A minibinder for a greasy patch among arginines on dephospho-CoA kinase

A surface that mixes hydrocarbon with charge sets a binder two tasks at once. Nonpolar side chains must be covered closely enough to exclude water, while charged groups nearby must either keep their water or find a partner. The site in this case, on the GTP-dependent dephospho-CoA kinase from Pyrodictium, was of that kind, with helices rich in leucine lying next to arginines, glutamates and a loop.

The target sequence, possibly a single domain of the enzyme: MFSRPLCLREELRPLLASRVPRGELVPGLGHVAAGLRYTRLVTVGDMVSRTAFRLGLRPFVAVYDCREMRSSVGCPEPPPGYVRIRARNPRSTIQPEAAGAVREALRRGNAVVEVDGEEDLLALPAILYSDVGVVVAYGQPGEGVVLVQVDQAVKRLAAAILRRLAPCSPAGKG

The starting binder, a helical protein of 76 residues: MSAEERAREIVLDAVLGLNFFGPRAAARYLRSMRRRYPEALEEEVFRRGIRAIRRTTRLFTDESERRLWELYERAR

Modelled complex:
């Protein structure tokens, strides 16, 4: 599925600007932290990953882009013991190396993927490659955190959406 | 790409969007596609697109089609 770089088609932008209704929207991880301690948690995004670390949730995998946090806030800082995997992922793309890093992180567990670029679209491979029962959490700025409990139905939908992305052209994309 | 080919693409993306992102997202997508490709959103063309996609994927059900038509009407 990720043998070539995938790019967001401009026609799909109105669709992908929306929240995922199959996910549960919560104000923040703190509201559900007790329940999350009994599940494998995958975080995608700087703020949700930082919050998970601060709350001691110890995500099975965290995927984040430190470069978006060039403000005084700083990068998420994982606790000791996490394997760190770096991958480039330019804005509005899914690069093979980034999808591969997510897959490897999920195989290892206790791993972080530090993305050079943007990690938002990487929630799709995170859902696709996660085992059933994993919770994938990603932030919605100004709205809170979306929690997707991975099941076969959401994995099939993620795969179908991924098949609608276009191969990146040599001249770039819109 | 013909209006009929375009309609098939739009139908597929709309139903996947409906199922994954929900009805507001699918409606927003259909309004955008009506502006960009009015010929593909002509009712008979769109209906033929639905028939074609239903033949090719198990992701579409009678419920999905019913919901898609509701969104199509709202996006007029």
């Amino acid at each position: 599925m990720f043998s070539r770089p995938l790019c967001l088609r401009e026609e799909l932008r109105p669709l992908l600007a929306s929240r995922v209704p199959r996910g549960e929207l919560v104000p923040g991880l703190g509201h559900v932290a007790a329940g999350l301690r009994y599940t494998r948690l995958v975080t995608v995004g700087d703020m949700v990953s930082r919050t998970a670390f601060r709350l001691g949730l110890r995500p099975f995998v965290a995927v984040y882009d430190c470069r978006e946090m060039r403000s005084s806030v700083g990068c998420p800082e994982p606790p000791p013991g996490y394997v760190r995997i770096r991958a480039r992922n330019p804005r509005s793309t899914i690069q093979p190396e980034a999808a591969g890093a997510v897959r490897e992180a999920l195989r290892r567990g206790n791993a972080v993927v530090e993305v050079d670029g943007e990690e938002d679209l990487l929630a799709l491979p995170a859902i696709l490659y996660s085992d059933v029962g994993v919770v994938v959490a990603y932030g919605q700025p100004g709205e809170g955190v979306v929690l997707v409990q991975v099941d076969q139905a959401v994995k099939r939908l993620a795969a179908a959406i991924l098949r609608r992305l276009a191969p990146c052209s040599p001249a770039g994309k819109g | 790409m013909s209006a009929e080919e375009r309609a098939r693409e739009i139908v597929l993306d709309a139903v996947l969007g409906l199922n994954f992102f929900g009805p507001r997202a699918a409606a927003r997508y259909l309004r955008s596609m009506r502006r960009r490709y009015p010929e593909a959103l002509e009712e008979e063309v769109f209906r033929r697109g639905i028939r074609a996609i239903r033949r090719t994927t198990r992701l579409f059900t009678d419920e999905s089609e019913r919901r898609l038509w509701e969104l199509y009407e709202r996006a007029r």

All structures and changes in binding described here came from computation, and none was observed in an experiment.

In the starting model, the binder's first helix placed Phe20 among nonpolar target residues and paired Glu9 and Asp13 with target Arg164. Its second helix lay along target Glu11, Pro14 and Leu15. Each mutant was made from the best design available at the time, called the parent, and was compared with it.

The first mutant was F20W/A25P. Binder Phe20 sat against target Leu124, Val154, Leu157 and Ile161, and binder Ala25 against target Leu15. The pair came out about level in the prediction and was not kept. The tryptophan retained the old contacts and also reached target Ile127, while the proline stayed on Leu15. The pocket apparently had room for a larger ring, though the two swaps could have offset each other.

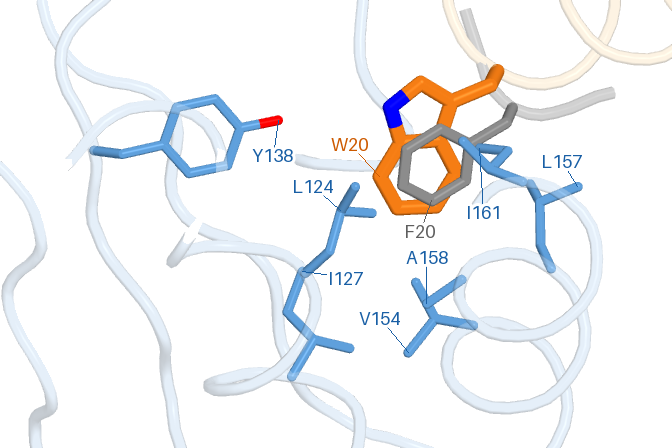
F20W is shown with the old side chain in gray, the new one in orange and target residues, including Leu124, Ile127, Leu157 and Ile161, in blue. In every panel, a dashed line is a polar contact in that particular model; some don't hold up in repeat predictions, and the text doesn't count them.

V15A/R67E changed a valine in the binder's first helix and an arginine in its fourth, neither in regular contact with the target. This mutant came out far ahead in the prediction and became the parent. Ala15 remained out of contact, but Glu67 formed a salt bridge with target Arg22. Elsewhere, binder Leu18 gained a hydrogen bond to the backbone of Arg22, binder Phe20 reached target Pro21, and binder Leu16 met target Ile161. Turning a like charge into an opposite one plausibly drew the binder toward this loop, although neither swap was tried alone.

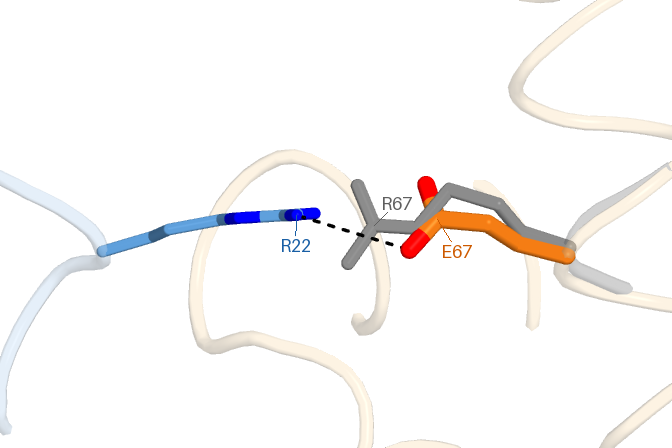
R67E is shown beside target Arg22, with the old binder superimposed on the new pose.

L12F put a ring in place of binder Leu12, which rested against target Arg164. The prediction left it far behind the parent. Phe12 still lay on that arginine, and binder Phe21 picked up target Ser18, so the contacts offered no clear explanation. A rigid ring may have fitted poorly beside the salt bridges to Arg164.

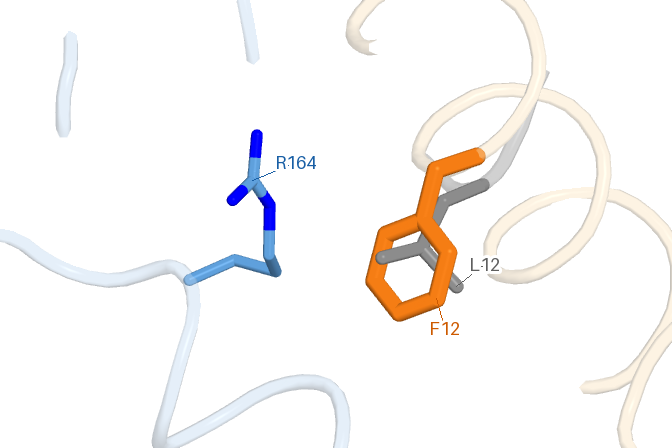
L12F is shown next to target Arg164.

In N19H/A26V, the residues replaced were binder Asn19, which leaned on target Leu157, and binder Ala26, which only grazed target Leu15. The mutant fell far behind in the prediction. His19 kept Leu157 and hydrogen-bonded to the backbone of target Arg22, while Val26 remained marginal. However, binder Leu16, Phe20 and Phe21 lost target Ile161, Pro21 and Val20, respectively, suggesting that the first helix had become less well seated.

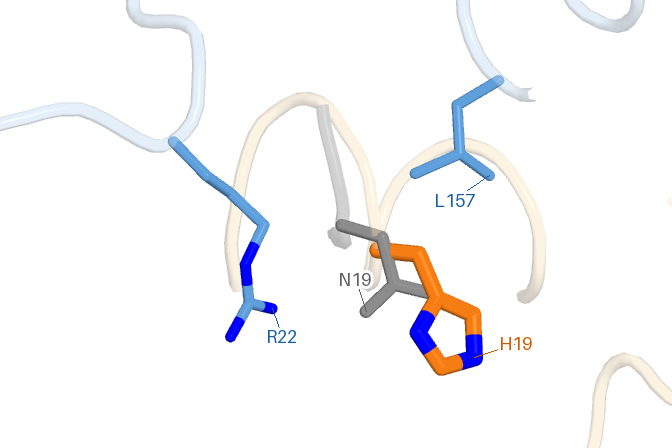
N19H is shown with target Arg22 and Leu157.

A27L enlarged an alanine in the binder's second helix that had no lasting contact with the target. It came out far behind in the prediction, and the model could no longer place the binder reliably. With no interface contact to lose at this position, the leucine may instead have disturbed the binder's own packing.

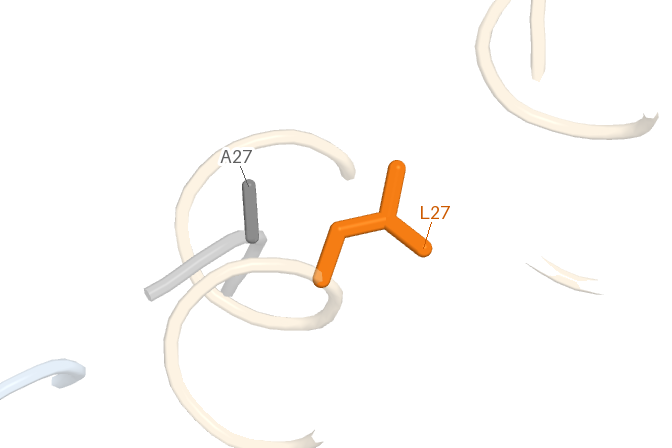
A27L is shown, with no target residue near enough to be drawn.

R28Q replaced binder Arg28, which lay against target Pro14 and donated a hydrogen bond to its backbone. The prediction put this mutant behind the parent. Gln28 merely brushed the proline. Binder Leu18 also lost its bond to the Arg22 backbone, and binder Arg24 lost a salt bridge with target Glu143. In this parent, the shorter side chain seemed to surrender an anchor without finding another.

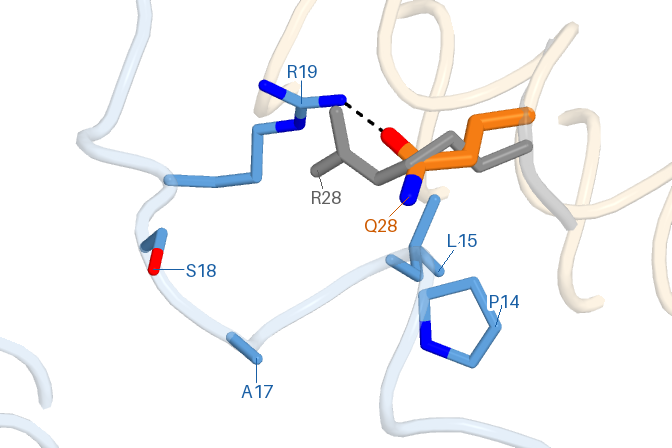
R28Q is shown near target Pro14, Leu15, Ser18 and Arg19.

A25M/Y37G altered binder Ala25, in contact with target Leu15, and the binder's loop residue Tyr37, at the fringe of target Glu11. The pair ended far behind in the prediction, with no dependable model of the complex. Methionine may have been too long for a space that had accepted alanine and proline, or glycine may have loosened the loop.

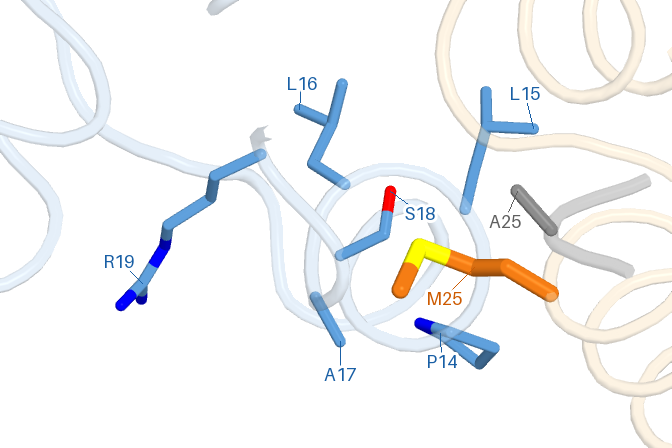
A25M is shown near target Pro14, Leu15 and Arg19, with the mutant superimposed on the parent's pose.

F20L/F21I exchanged neighboring rings for aliphatic side chains. Binder Phe20 by now touched target Pro21, Leu124, Ile127, Val154, Leu157, Ala158 and Ile161, and shared a backbone hydrogen bond with Arg22. Binder Phe21 covered target Leu16, Arg19 and Val20. In the prediction the mutant dropped far behind, and its position on the target became uncertain. The replacements were still hydrophobic but smaller, and probably could not fill the space the rings had occupied.

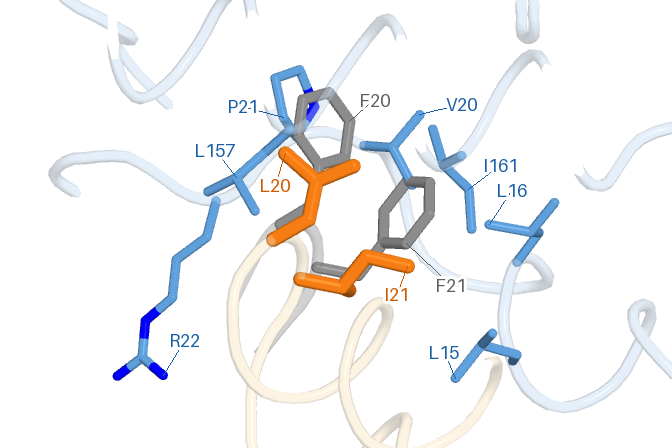
F20L/F21I is shown among target Leu15, Leu16, Val20, Pro21, Leu157 and Ile161.

R28Q/S64I again removed the binder arginine that held target Pro14, together with a fourth-helix serine that made no regular target contact. It came out far behind in the prediction. Gln28 only skimmed target Pro14 and Ser18, and Ile64 found no partner. Binder Asn19 gained a bond to the Arg22 backbone, but binder Leu16 lost target Ile161 and binder Phe20 lost target Pro21. The isoleucine appeared to add to the cost of the glutamine, perhaps indirectly.

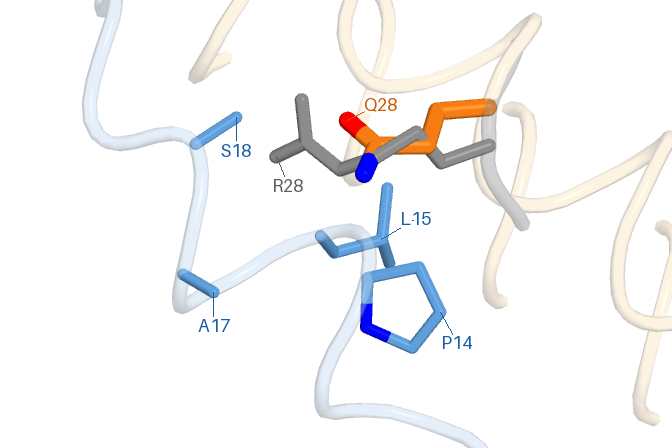
R28Q is shown with target Pro14, Leu15, Ala17 and Ser18.

E4D/Y72W made conservative swaps near the two ends of the binder, where neither residue engaged the target. The prediction had it roughly even with the parent, which was retained. The new side chains also stayed clear of the target, presumably leaving the interface much as it was.

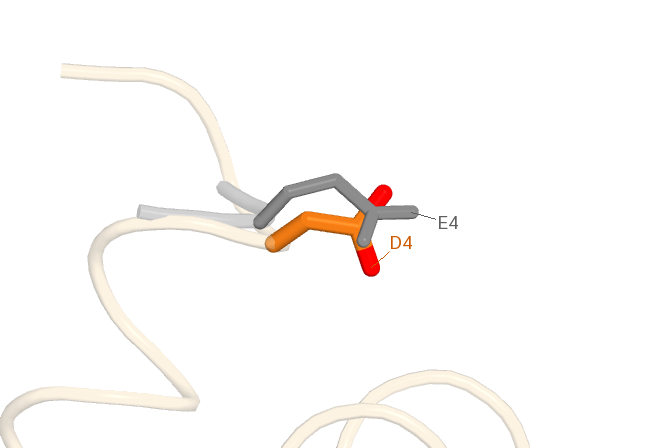
E4D is shown, with no target residue within drawing distance.

N19H was then made alone, replacing the binder asparagine beside target Leu157. It finished far behind in the prediction. His19 again touched Leu157 and bonded to the Arg22 backbone, while binder Arg24 lost target Glu143 and binder Tyr29 lost target Leu12. Histidine was thus enough to cause a predicted setback in this parent without A26V, possibly by shifting the binder as the ring was accommodated.

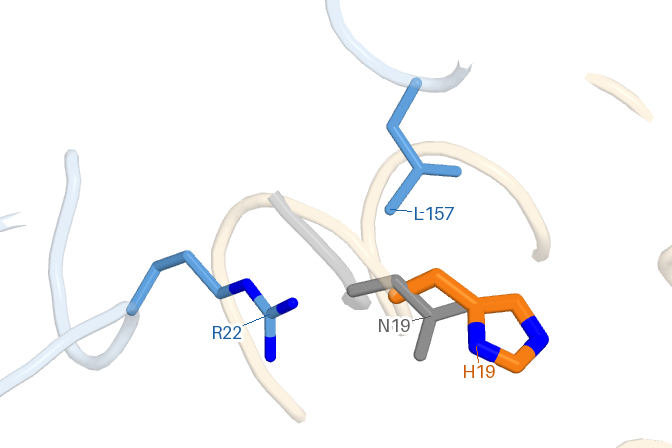
N19H is shown beside target Arg22 and Leu157.

G22W placed a tryptophan in the turn between the binder's first two helices, where Gly22 had made glancing contact with target Arg22. The mutant trailed far behind in the prediction and gave no trustworthy binding arrangement. Glycine permits backbone angles that other residues resist, so the swap may have strained the turn or simply crowded the target's loop.

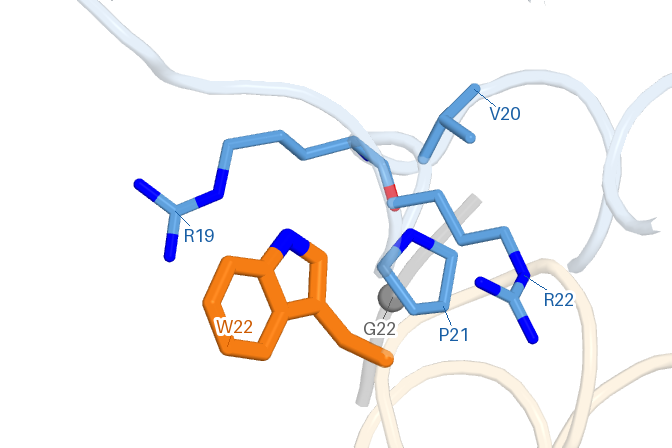
G22W is shown by target Arg19, Val20, Pro21 and Arg22.

E9D/F20L shortened binder Glu9, a salt-bridge partner of target Arg164, and shrank binder Phe20 in the nonpolar pocket. This pair came out far behind in the prediction, and no convincing complex emerged. Both mutants containing Leu20 had now behaved this way, which suggested an underfilled pocket. Each carried another swap, however, and here aspartate may also have fallen short of the arginine.

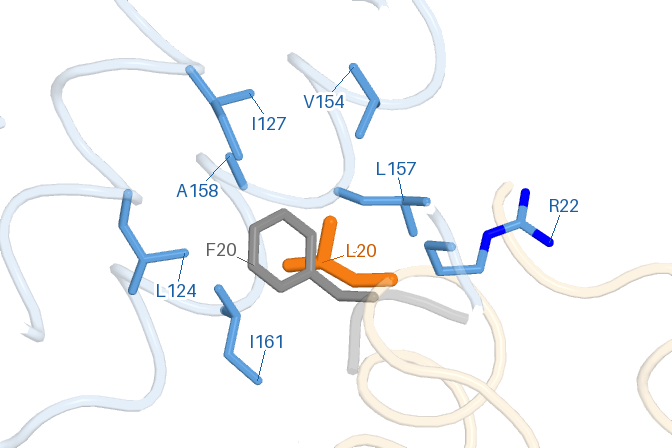
F20L is shown among target Leu124, Ile127, Val154, Leu157 and Ile161.

Y29F/E44R removed the hydroxyl from binder Tyr29, which spanned target Glu11, Leu12 and Leu15, and reversed a third-helix charge that had no target partner. The prediction placed it behind the parent. Phe29 held only Leu15, Arg44 made no contact, and the salt bridge from binder Arg24 to target Glu143 disappeared. The hydroxyl may have suited the polar edge of the site, though added positive charge could also have been unwelcome near the target's arginines.

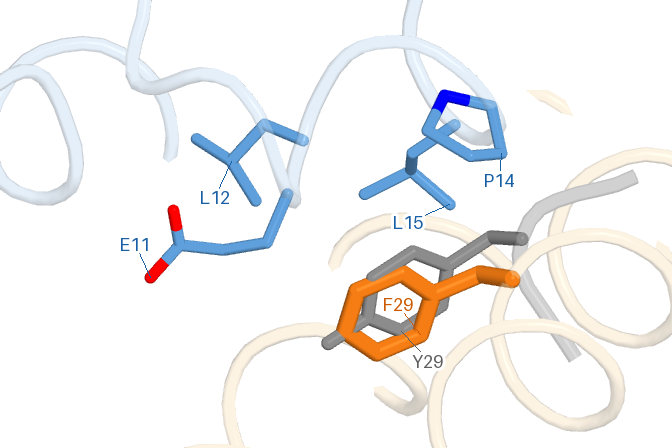
Y29F is shown with target Glu11, Leu12, Pro14 and Leu15.

N19H/R58G combined the swap beside target Leu157 with replacement of a binder loop arginine that did not regularly touch the target. It came out ahead in the prediction and became the new parent. His19 lay against Leu157, now without the bond to the Arg22 backbone. Gly58 made no contact, and binder Leu59 let go of Leu157. Since N19H alone had fared badly in the same parent, R58G made the difference, perhaps by letting the loop yield room to the histidine. Whether the glycine would have helped without the histidine was not tested.

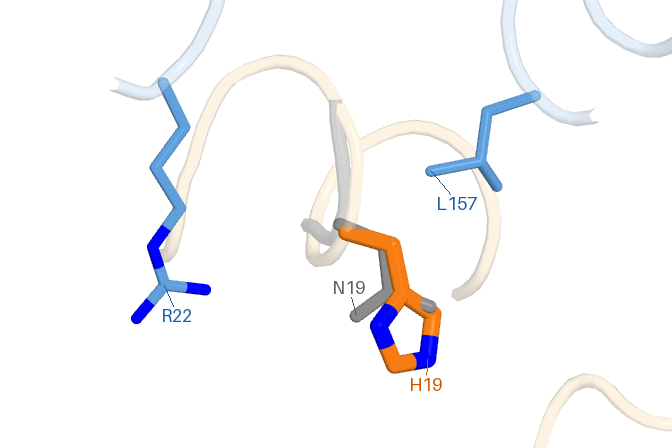
N19H is shown in relation to target Arg22 and Leu157.

R28N/Y29W shortened binder Arg28, still bonded to the backbone of target Pro14, and enlarged binder Tyr29, which lay on target Leu12 and Leu15. The prediction set the mutant far behind and left its placement unresolved. Asparagine may have lacked the necessary reach, or tryptophan may have wedged the helices apart.

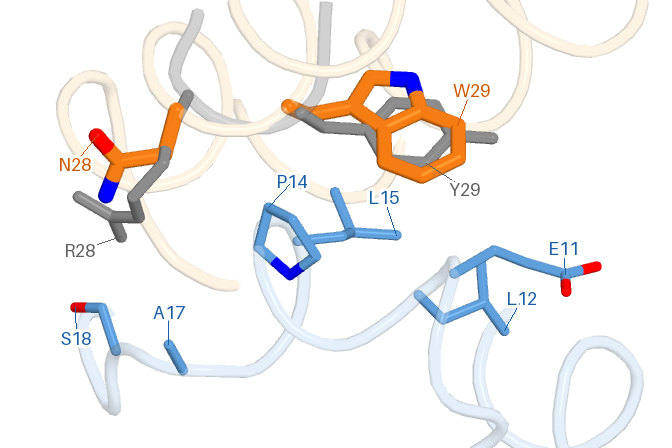
R28N/Y29W is shown along target Glu11, Leu12, Pro14 and Leu15.

A25E introduced a charge at binder Ala25, now in light contact with target Pro14 and Leu15. It landed far behind in the prediction, with no reliable bound structure. Together with the methionine mutant, this suggested a gap too tight for long side chains. Stripping water from a carboxylate there would have been a further cost.

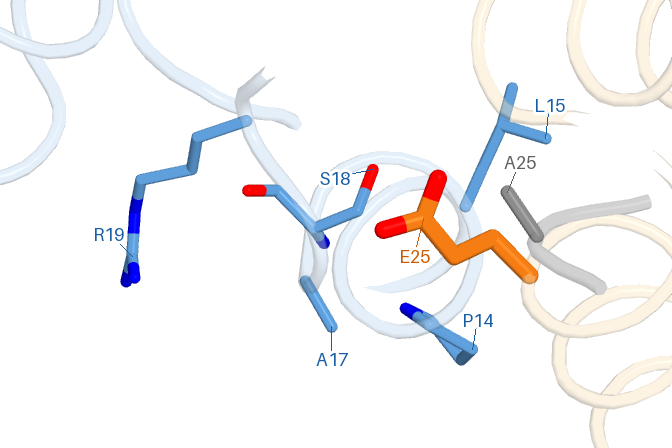
A25E is shown near target Pro14, Leu15 and Arg19, with the mutant overlaid on the parent's pose.

R28Q was made again, now in the parent carrying His19 and Gly58, where binder Arg28 still touched target Pro14 and bonded to its backbone. The mutant came out ahead in the prediction and was kept. Gln28 rested against Pro14 and formed a hydrogen bond with target Arg19, a partner it had not found before. Glutamine can accept a hydrogen bond from arginine, whereas another arginine repels it. The intervening swaps had perhaps adjusted the binder's position enough to allow this pairing.

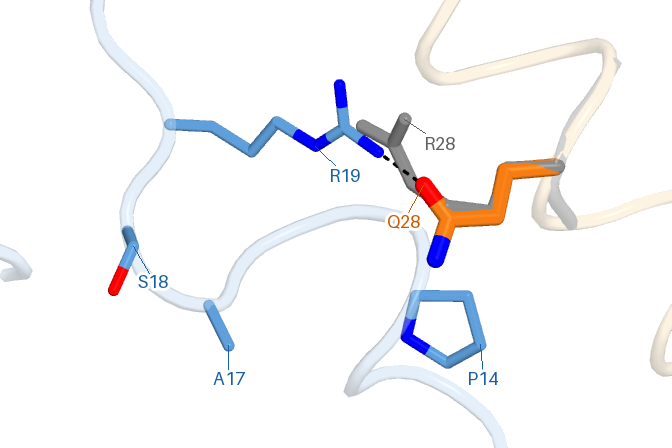
R28Q is shown among target Pro14, Ala17, Ser18 and Arg19.

That mutant was the best design overall. It carried V15A/N19H/R28Q/R58G/R67E, had a confidently modelled interface, and stood far ahead of the starting binder in the prediction.

The final sequence: MSAEERAREIVLDAALGLHFFGPRAAAQYLRSMRRRYPEALEEEVFRRGIRAIRRTTGLFTDESERELWELYERAR

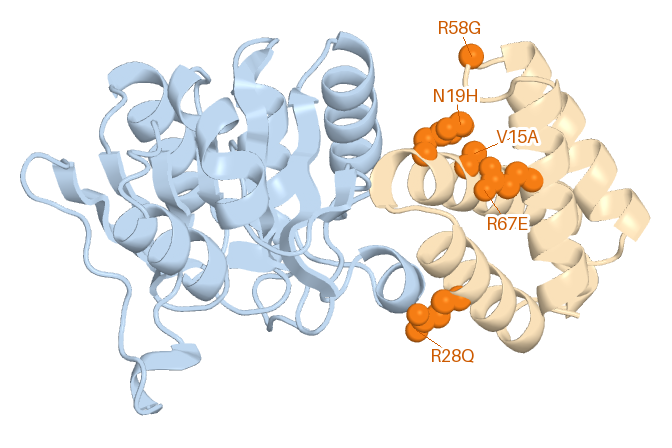
The whole final complex is shown with the target in pale blue, the binder in pale orange and the side chains that differ from the start as orange spheres.

The predictions favored an interface built around a large aromatic residue at binder position 20, filling the pocket lined by target Leu124, Ile127, Val154, Leu157 and Ile161, with binder Phe21 and Leu16 covering adjacent surface. Around this core, the favored designs answered the target's arginines with acids or hydrogen-bond acceptors: Glu9 and Asp13 for Arg164, Asp13 for Arg9, and Gln28 for Arg19. Glu67 paired with target Arg22 when it was introduced, although that bridge was not among the final contacts. Binder Arg24 supplied the opposite charge for target Glu143.

The predictions also favored leucine over phenylalanine at binder position 12, glycine at 22, compact residues at 25 and 27, and tyrosine at 29. They argued against bulk in the turn, long or charged side chains at 25, and smaller aliphatic residues in place of the central rings. Some preferences were conditional: His19 was favored only alongside Gly58, and Gln28 only once both were present, so a swap rejected in one parent could deserve another look in the next.